The target is an NADPH-dependent FMN reductase-like domain-containing protein from Desulfobulbaceae bacterium A2.

Target sequence: MTVLALSGSPRRNGNSETLLQRALDELASLGKQSRVIRLNELAIRPCQGCGGCDKTGLCVIDDDMQEIYRAIDAADQLLLVSPIYFYGLTAQAKTAVDRSQAPWSRRYALRQPPPHPRGNERLAYLLSIGATRGEKLFDGALLSARYAFDAMGFSWGGALLLRNLDERGAAASNPEALEQAAALGRCIAAGTPLPSTERAAAAVGTSS

Starting antibody Fv, numbered sequentially along each chain: VH: EVQLVESGGGLIQPGGSLRLSCAASGLDVEHRFISWVRQAPGKGLEWVSVIIRYDLTLYADSVKGRFTISRDNSKNTLYLQMNSLRAEDTAVYYCARFNYREDSWGQGTLVTVSS VL: DIQMTQSPSSLSASVGDRVTITCQASQDIGSSLNWYQQKPGKAPKLLIYDASNLRTGVPSRFSGSGSGTDFTFTISSLQPEDIATYYCQQMHSIPRTFGQGTRLEIK

Here is the predicted structure of the unmutated complex.
């Protein structure tokens, strides 16, 4: 049982990766294995719209995304982690998300069997943080993640969406945010959806 | 550093068979697209074959049905099994990786098909 | 398969000359075109990727342009060490087809 975490953070040890690590620590305490791929450390070309995947369902670009495709197809569950940049996923995360065209072609255009023994019932989750409190802050990230997960052969596991985490170290100093990350880890370990699929935390960093 | 080293070339009669090897280091043959490319004496480069994810194989029309590309991930080695060889298969055979901004080539191995 | 037609097949030029080689694809390949240099007895080496981007360490006298179906490779001031055969290659689809090559010699 292996959980794949894709981190779209542009830097190591930021607030989103602090929360990721808390979720992964909880997974490990429950005897589950995880693999982390940091998208900012990879060379991934944006999808070129070339149609090269139309006949095979496999992307023709030989870059670091090929390792991600293989990891996604092998994983029992997926966690995408991204801070919000300009009302969406980071550029690093969005670049990988846009490469979902090949898995989409595999699943929907070619109708090939799923690459994983659990079929398309595997769960994928989003963990995202925003520096502000805007009501619409996560709408773009949610849409992008849900459609990418579906294309990649996952069912929606839910999202942990945390507002008002701006300053360096804010997540590490926020016990409620850390507990929600741990709860996400427990849901992933159990293979169950989050109880609330678009959860926005009233973290300690909000007006109390 | 990526290194690709071809071997297995030689002289063979028409209709014969030969197996080329490409030993790789600095990259993982399971995870990357490594192609065979050939060059007949005094002629241009011709793409021959590639193996990609999940052992999907693709071939130039000129070799379909006669050549088989494969890999052994435990030895990090790519193979080209060449059957029913013809005089026009005479070439230096390269294993190569090329993507949109990088390339790696071996030094080539000569295959001569002659009576 | 995408056919790549390269022109001229050979040319001679003097040191300091501007040299132009063209490559035409049989269908729209966007900017997915590479240019390679091959010196006698050596493997090819990539000079230009994505039609116009110089690979690190390649001298600035080399350049490329074009998109769609028509592509141009230029040496702004030919040097003696540029004697080679030059190939275009499309990176749009598999097979990764090559042009037939242009043999460049110094007069």
């Amino acid at each position: 049982m292996t959980v794949l975490a894709l981190s779209g953070s542009p830097r190591r040890n930021g607030n989103s990766e602090t929360l990721l690590q808390r979720a992964l620590d909880e997974l490990a305490s429950l005897g589950k294995q995880s693999r982390v791929i940091r998208l900012n450390e990879l060379a991934i070309r944006p999808c070129q719209g070339c149609g090269g995947c139309d006949k095979t369902g496999l992307c023709v670009i030989d870059d670091d995304m090929q390792e991600i495709y293989r990891a996604i197809d092998a994983a029992d569950q997926l966690l995408l982690v991204s801070p919000i940049y300009f009302y969406g996923l980071t550029a690093q995360a969005k670049t990988a998300v846009d490469r979902s065209q090949a898995p989409w072609s595999r699943r929907y255009a070619l109708r090939q069997p799923p690459p994983h023994p659990r079929g398309n019932e595997r769960l994928a989750y989003l963990l995202s943080i925003g520096a502000t409190r805007g009501e619409k802050l996560f709408d773009g990230a949610l849409l992008s993640a849900r459609y990418a997960f579906d294309a990649m052969g996952f069912s929606w596991g839910g999202a942990l969406l945390l507002r008002n985490l701006d300053e360096r170290g804010a997540a590490a100093s926020n016990p409620e945010a850390l507990e929600q990350a741990a709860a996400l880890g427990r849901c992933i370990a159990a293979g169950t959806p989050l109880p609330s699929t678009e959860r926005a935390a009233a973290a300690v960093g909000t007006s109390s | 550093e990526v290194q690709l080293v071809e071997s297995g070339g030689g002289l063979i009669q028409p209709g014969g068979s030969l197996r080329l090897s490409c030993a790789a280091s600095g990259l993982d043959v399971e995870h990357r697209f490594i192609s065979w490319v050939r060059q007949a004496p005094g002629k241009g480069l011709e793409w021959v074959s590639v193996i990609i994810r999940y052992d999907l194989t693709l071939y130039a029309d000129s070799v379909k049905g006669r050549f088989t590309i494969s890999r052994d991930n435990s030895k990090n080695t790519l193979y080209l099994q060449m059957n029913s060889l013809r005089a026009e298969d005479t070439a230096v055979y390269y294993c190569a990786r090329f993507n949109y901004r990088e390339d790696s080539w071996g030094q080539g191995t000569l295959v001569t098909v002659s009576s | 398969d995408i056919q790549m037609t390269q022109s001229p097949s050979s040319l001679s030029a003097s040191v300091g000359d501007r040299v132009t080689i063209t490559c035409q694809a049989s269908q729209d390949i966007g900017s997915s075109l590479n240019w390679y240099q091959q010196k006698p007895g050596k493997a090819p080496k990539l000079l230009i990727y994505d039609a116009s981007n110089l690979r690190t360490g390649v001298p600035s006298r080399f350049s490329g342009s074009g998109s769609g179906t028509d592509f141009t490779f230029t040496i702004s001031s030919l040097q003696p060490e540029d004697i080679a055969t030059y190939y275009c290659q499309q990176m749009h689809s598999i097979p990764r087809t090559f042009g037939q090559g242009t043999r460049l010699e110094i007069k």

Every structure and every change in binding described here comes from computation rather than measurement.

In the starting baseline, heavy R32 bonds to target D64 and the D63 backbone, heavy Y54 rests on target L58 and hydrogen-bonds to D73, and light R96 bonds to the target's V60 backbone. Would heavy R32->L + heavy Y54->F + light R96->Y make a stronger or weaker binder?

Much weaker, by prediction. The mutant has no reliable pose. Each edit removes a polar group that bonded to the target, a plausible cost that cannot be assigned to any one of them.

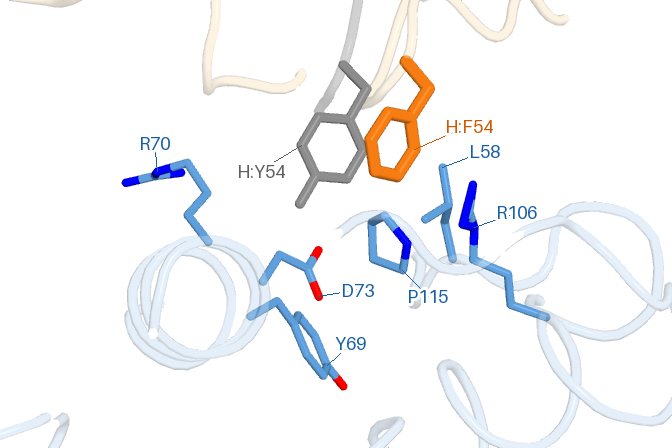
Heavy Y54->F is shown near target L58 and D73, with the old side chain gray, the new one orange and target residues blue. Dashes in these pictures mark polar contacts in a single prediction; the text follows the consensus of the predictions, so the two can differ.

Heavy I52 lies against target L58. Is heavy I52->E beneficial, detrimental or neutral?

Strongly detrimental in the model, which finds no dependable placement for the antibody. A charged carboxylate is probably a poor substitute for a hydrophobic side chain beside leucine.

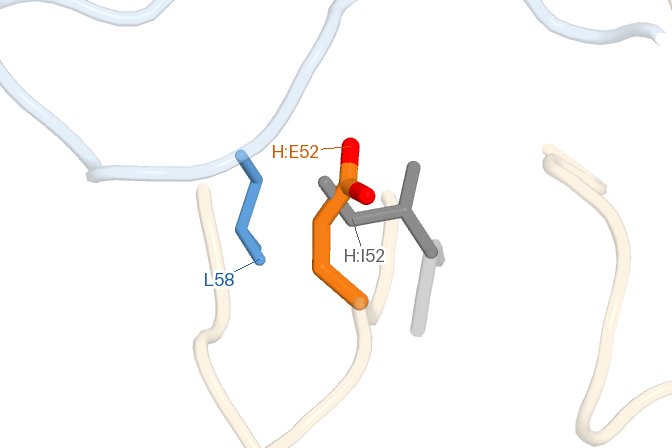
Heavy I52->E is shown with target L58.

Light S93 has no lasting contact with the target. With light S93->N, would the antibody hold on more firmly?

Yes, far more firmly, the prediction says, and this mutant becomes the baseline. The asparagine only grazes target C50, G52 and V60, while elsewhere heavy E30 gains a salt bridge to target R70. A longer polar side chain may suit the exposed backbone of this glycine-rich loop, though such faint contacts hardly explain so large a gain.

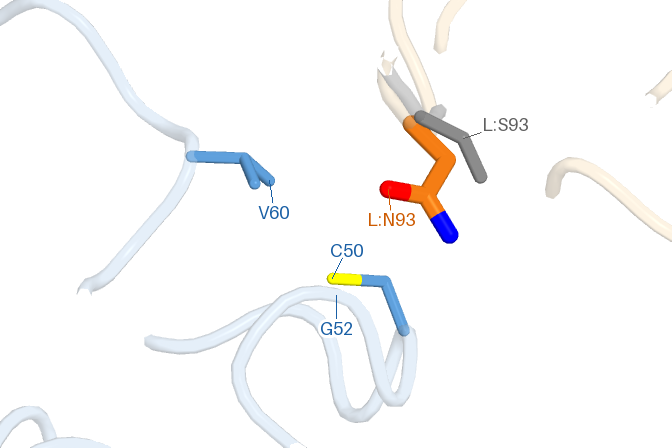
Light S93->N is shown with target C50, G52 and V60.

Light S31 just brushes target R45. Which way does light S31->D shift affinity?

Sharply downward, as computed. The aspartate still only brushes R45 and forms no salt bridge. Light S32 loses its hydrogen bond to that arginine, and heavy L56 loses contact with target L58. The added charge may disturb an existing arrangement without gaining a partner.

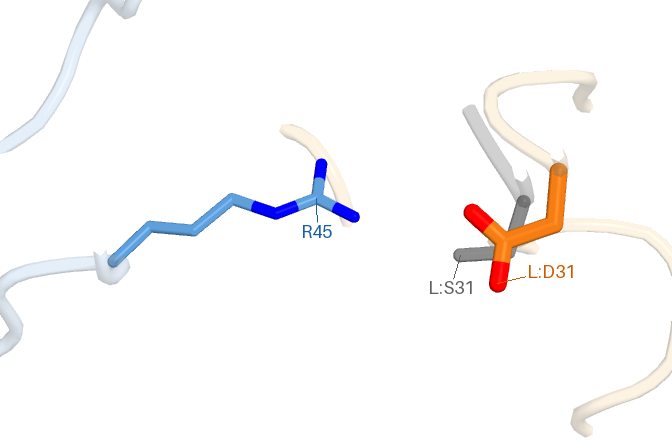
Light S31->D is shown with target R45.

Heavy F33 covers target V60, D62 and Q66, light H92 leans on target C50, and light N93 grazes the same loop. Would heavy F33->L + light H92->E + light N93->F bind more strongly or more weakly?

Far more weakly, the model suggests, and no convincing pose emerges. Losing the broad ring at heavy 33 could matter, as could adding charge or bulk beside target C50, but these effects are not separable.

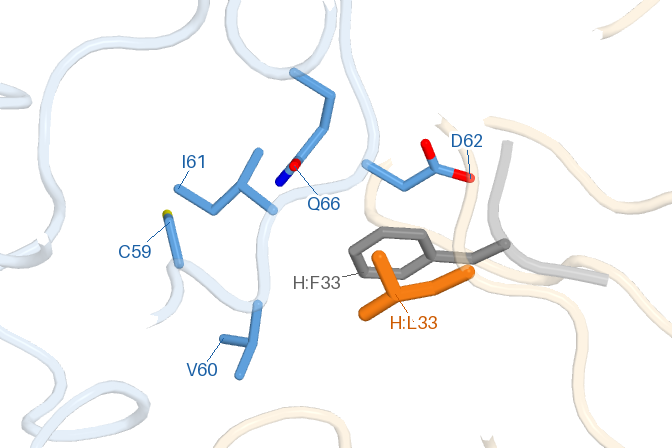
Heavy F33->L is shown with target V60, D62 and Q66.

Heavy R101 makes only glancing contact with target A43. Which label fits heavy R101->G: beneficial, detrimental or neutral?

Detrimental, by a wide predicted margin. The glycine has no steady contact, and heavy N99 loses its hydrogen bond to the target's D62 backbone. Glycine's flexibility may loosen this heavy-chain loop, so even a residue at the fringe can matter.

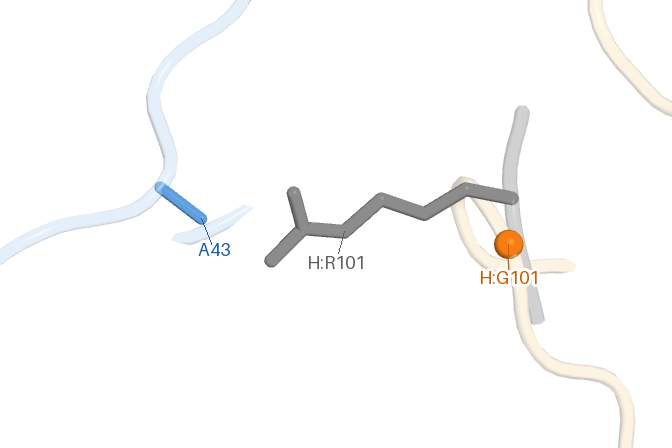
Heavy R101->G is shown with target A43.

Heavy H31 bonds to target R70, and heavy R32 pairs with target D62 and D64. Heavy R53 bonds to target Q66 and D73 and lies against Y69 and R70, near the like-charged R106. Would heavy H31->W + heavy R32->M + heavy R53->P give a firmer hold?

No, the computed hold is far less firm, with no trustworthy pose. Methionine cannot form salt bridges, tryptophan adds bulk and proline constrains the backbone. Any of these could contribute.

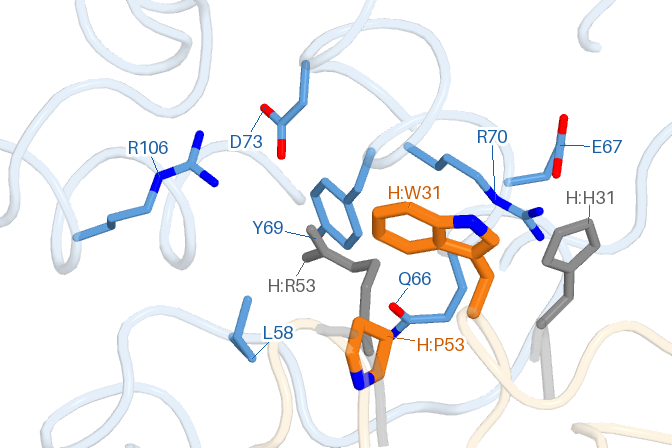
Heavy R53->P and heavy H31->W are shown with target Q66, Y69, R70 and D73.

Heavy R32 faces target D62 and D64, heavy F33 covers target V60, D62 and Q66, and heavy L56 meets target T56 and L58. Where does heavy R32->D + heavy F33->I + heavy L56->I send affinity?

Steeply down, in the prediction, and the binding pose is uncertain. Putting aspartate opposite an acidic stretch probably turns attraction into repulsion, though the lost ring and the reshaped side chain at heavy 56 may share responsibility.

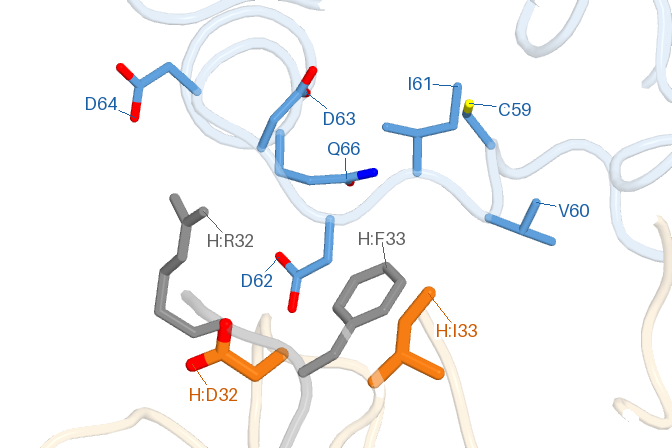
Heavy F33->I and heavy R32->D are shown with target V60, D62, D63, D64 and Q66.

Heavy Y100 rests against target R45. If heavy Y100->R were made, would binding be stronger or weaker?

Much weaker is the prediction, and the model cannot settle on a pose. An aromatic ring can lie favorably against arginine, whereas the replacement probably brings like charges together.

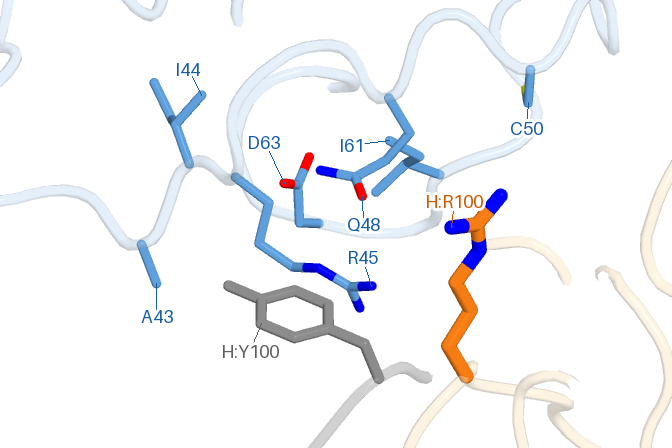
Heavy Y100->R is shown with target A43, R45 and D63.

Heavy F33 sits over target V60, D62 and Q66, light S32 hydrogen-bonds to target R45, and light R96 to the target's V60 backbone. Is heavy F33->V + light S32->L + light R96->S beneficial, detrimental or neutral?

It is predicted to be severely detrimental, again without a reliable pose. Valine covers less surface, leucine cannot hydrogen-bond through its side chain, and serine probably falls short of V60. Every mutant that shrinks heavy F33 fares badly, but each also carries other edits.

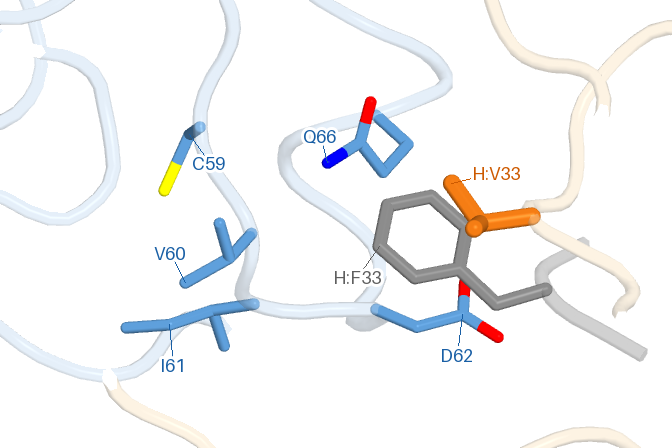
Heavy F33->V is shown with target V60, D62 and Q66.

Would light S32->E, replacing the serine that hydrogen-bonds to target R45, tighten the hold?

No, the modelled hold is less firm. The glutamate settles against target Q48 and makes no salt bridge to R45. Serine's short reach seems to suit this spot better than the longer, charged side chain.

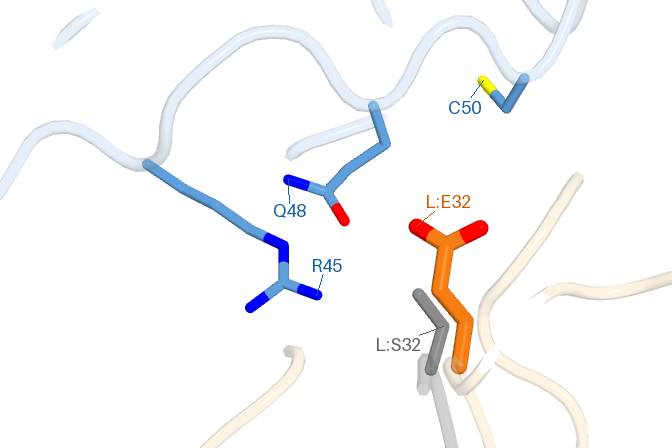
Light S32->E is shown with target R45 and Q48.

Heavy L56 touches target T56 and L58. In which direction does heavy L56->V move affinity?

Upward, as predicted, and this mutant is the new baseline. The valine keeps only L58, but heavy R53 now reaches that leucine too, and heavy Y54 gains contact with target R106 and P115. Heavy R53 also loses its bond to target Q66 and its unfavorable closeness to R106. The smaller side chain may let the loop seat itself better.

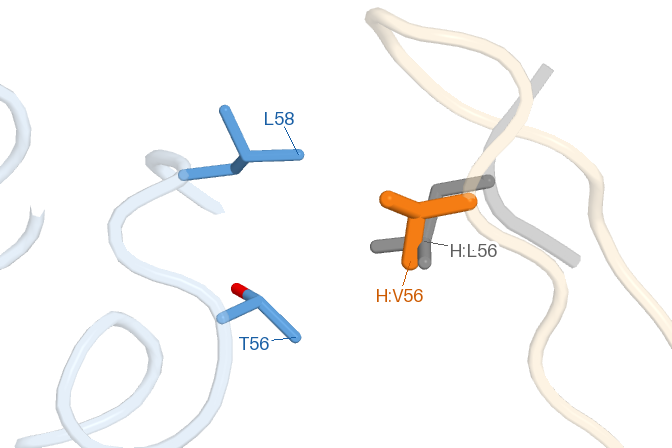
Heavy L56->V is shown with target T56 and L58.

Heavy Y54 bonds to target D73 and touches L58, R106 and P115, light D50 forms a salt bridge with target R45, and light N93 skims the target's C50 loop. Does heavy Y54->D + light D50->Y + light N93->L make a stronger or weaker binder?

A far weaker one, by computation. Heavy D54 sits near the like-charged target D73. Light Y50 hydrogen-bonds to target R45 and Q48 in place of the salt bridge, and light L93 hardly touches the loop. Heavy E30 and heavy N99 also lose their bonds to the target. Repulsion at D73 is a likely contributor, though it is not isolated.

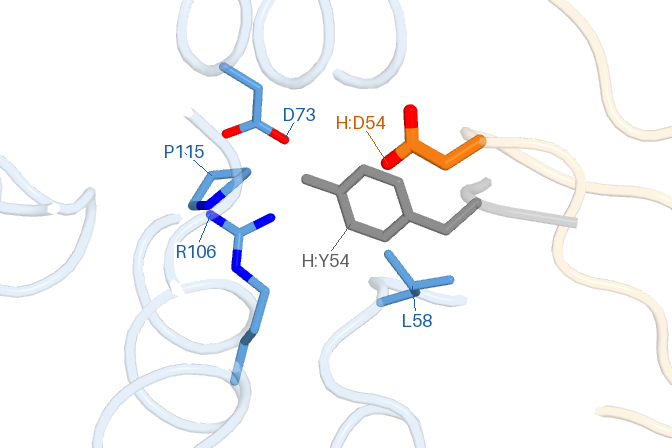
Heavy Y54->D is shown with target L58, D73, R106 and P115.

Heavy R53 pairs with target D73 and touches L58 and Y69, heavy N99 bonds to the target's D62 backbone, and light H92 leans on target C50. Is heavy R53->L + heavy N99->R + light H92->F beneficial, detrimental or neutral?

Beneficial in the model, so these edits join the baseline. Heavy R99 forms salt bridges with target D62, D64 and E67, heavy L53 lies against target L58 and R70, and light F92 spans target Q48 and C50. Heavy R32 trades target D64 for E67, while heavy E30 lets go of target R70. Added positive charge at the acidic patch and broader nonpolar contact plausibly outweigh the losses, but the credit belongs to the set.

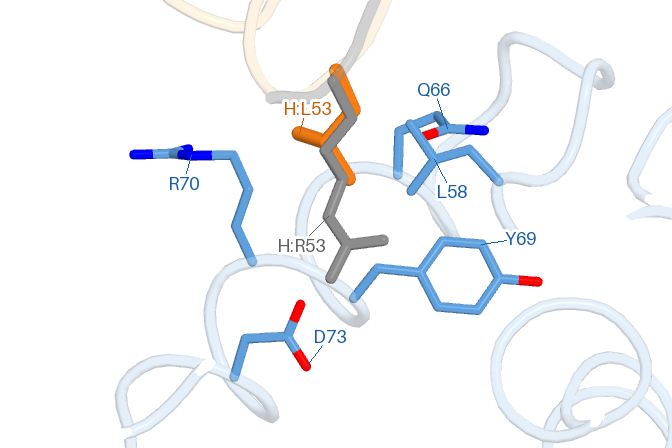
Heavy R53->L is shown with target L58, Y69, R70 and D73.

Heavy I52 meets target L58, heavy F98 grazes target D62, and light F92 lies on target Q48 and C50. With heavy I52->A + heavy F98->G + light F92->K, would the antibody hold on more firmly?

No, far less firmly according to the prediction, which yields no credible pose. Alanine probably leaves a gap at L58, glycine may slacken the loop, and lysine swaps a flat ring for a flexible charge. Their shares are unknown.

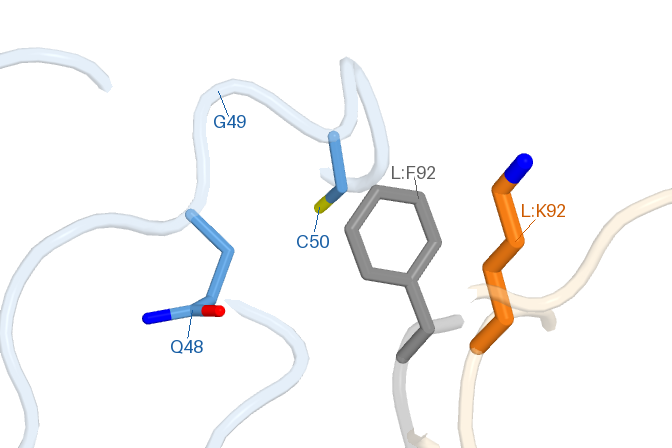
Light F92->K is shown with target Q48, G49 and C50.

The best design overall carries light S93->N + heavy L56->V + heavy R53->L + heavy N99->R + light H92->F. It is predicted to bind far better than the starting antibody, with a confidently modelled interface.

Final sequence: VH: EVQLVESGGGLIQPGGSLRLSCAASGLDVEHRFISWVRQAPGKGLEWVSVIILYDVTLYADSVKGRFTISRDNSKNTLYLQMNSLRAEDTAVYYCARFRYREDSWGQGTLVTVSS VL: DIQMTQSPSSLSASVGDRVTITCQASQDIGSSLNWYQQKPGKAPKLLIYDASNLRTGVPSRFSGSGSGTDFTFTISSLQPEDIATYYCQQMFNIPRTFGQGTRLEIK

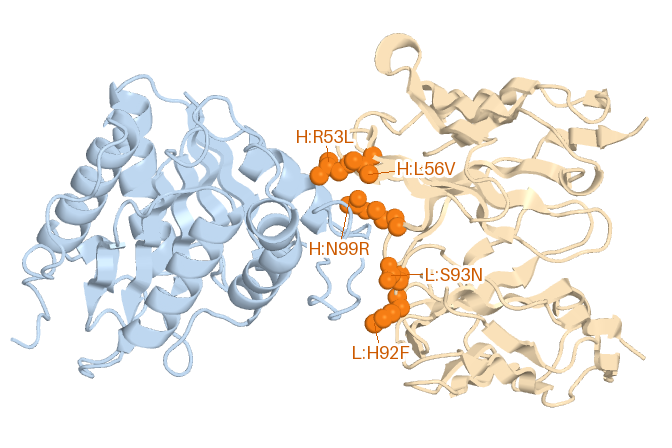
The final complex is shown with the target pale blue, the binder pale orange and the side chains that differ from the start as orange spheres.

What does this target want from a binder? The predictions favor positive charge against its acidic D62, D64 and E67, supplied by arginines at heavy 32, 97 and 99. They favor nonpolar cover for target L58 from heavy I52, L53, Y54 and a compact V56, with heavy Y54 also hydrogen-bonding to target D73. Target V60 is met by the ring of heavy F33, by light I94 and by a backbone bond from light R96.

Around target R45, the favored arrangement is an aromatic ring at heavy 100, an aspartate at light 50 and a small hydrogen-bonding serine at light 32. The target's C50 loop takes a ring at light 92 and an asparagine at light 93, which bonds to the C50 backbone in the final model.

Single edits argue against glutamate at heavy 52, arginine at heavy 100, glycine at heavy 101, and extra acids at light 31 or 32, even with target R45 nearby. Less certainly, since the evidence comes from combined edits, the predictions disfavor shrinking heavy F33, charging light 92, or placing an acid opposite target D62, D64 or D73.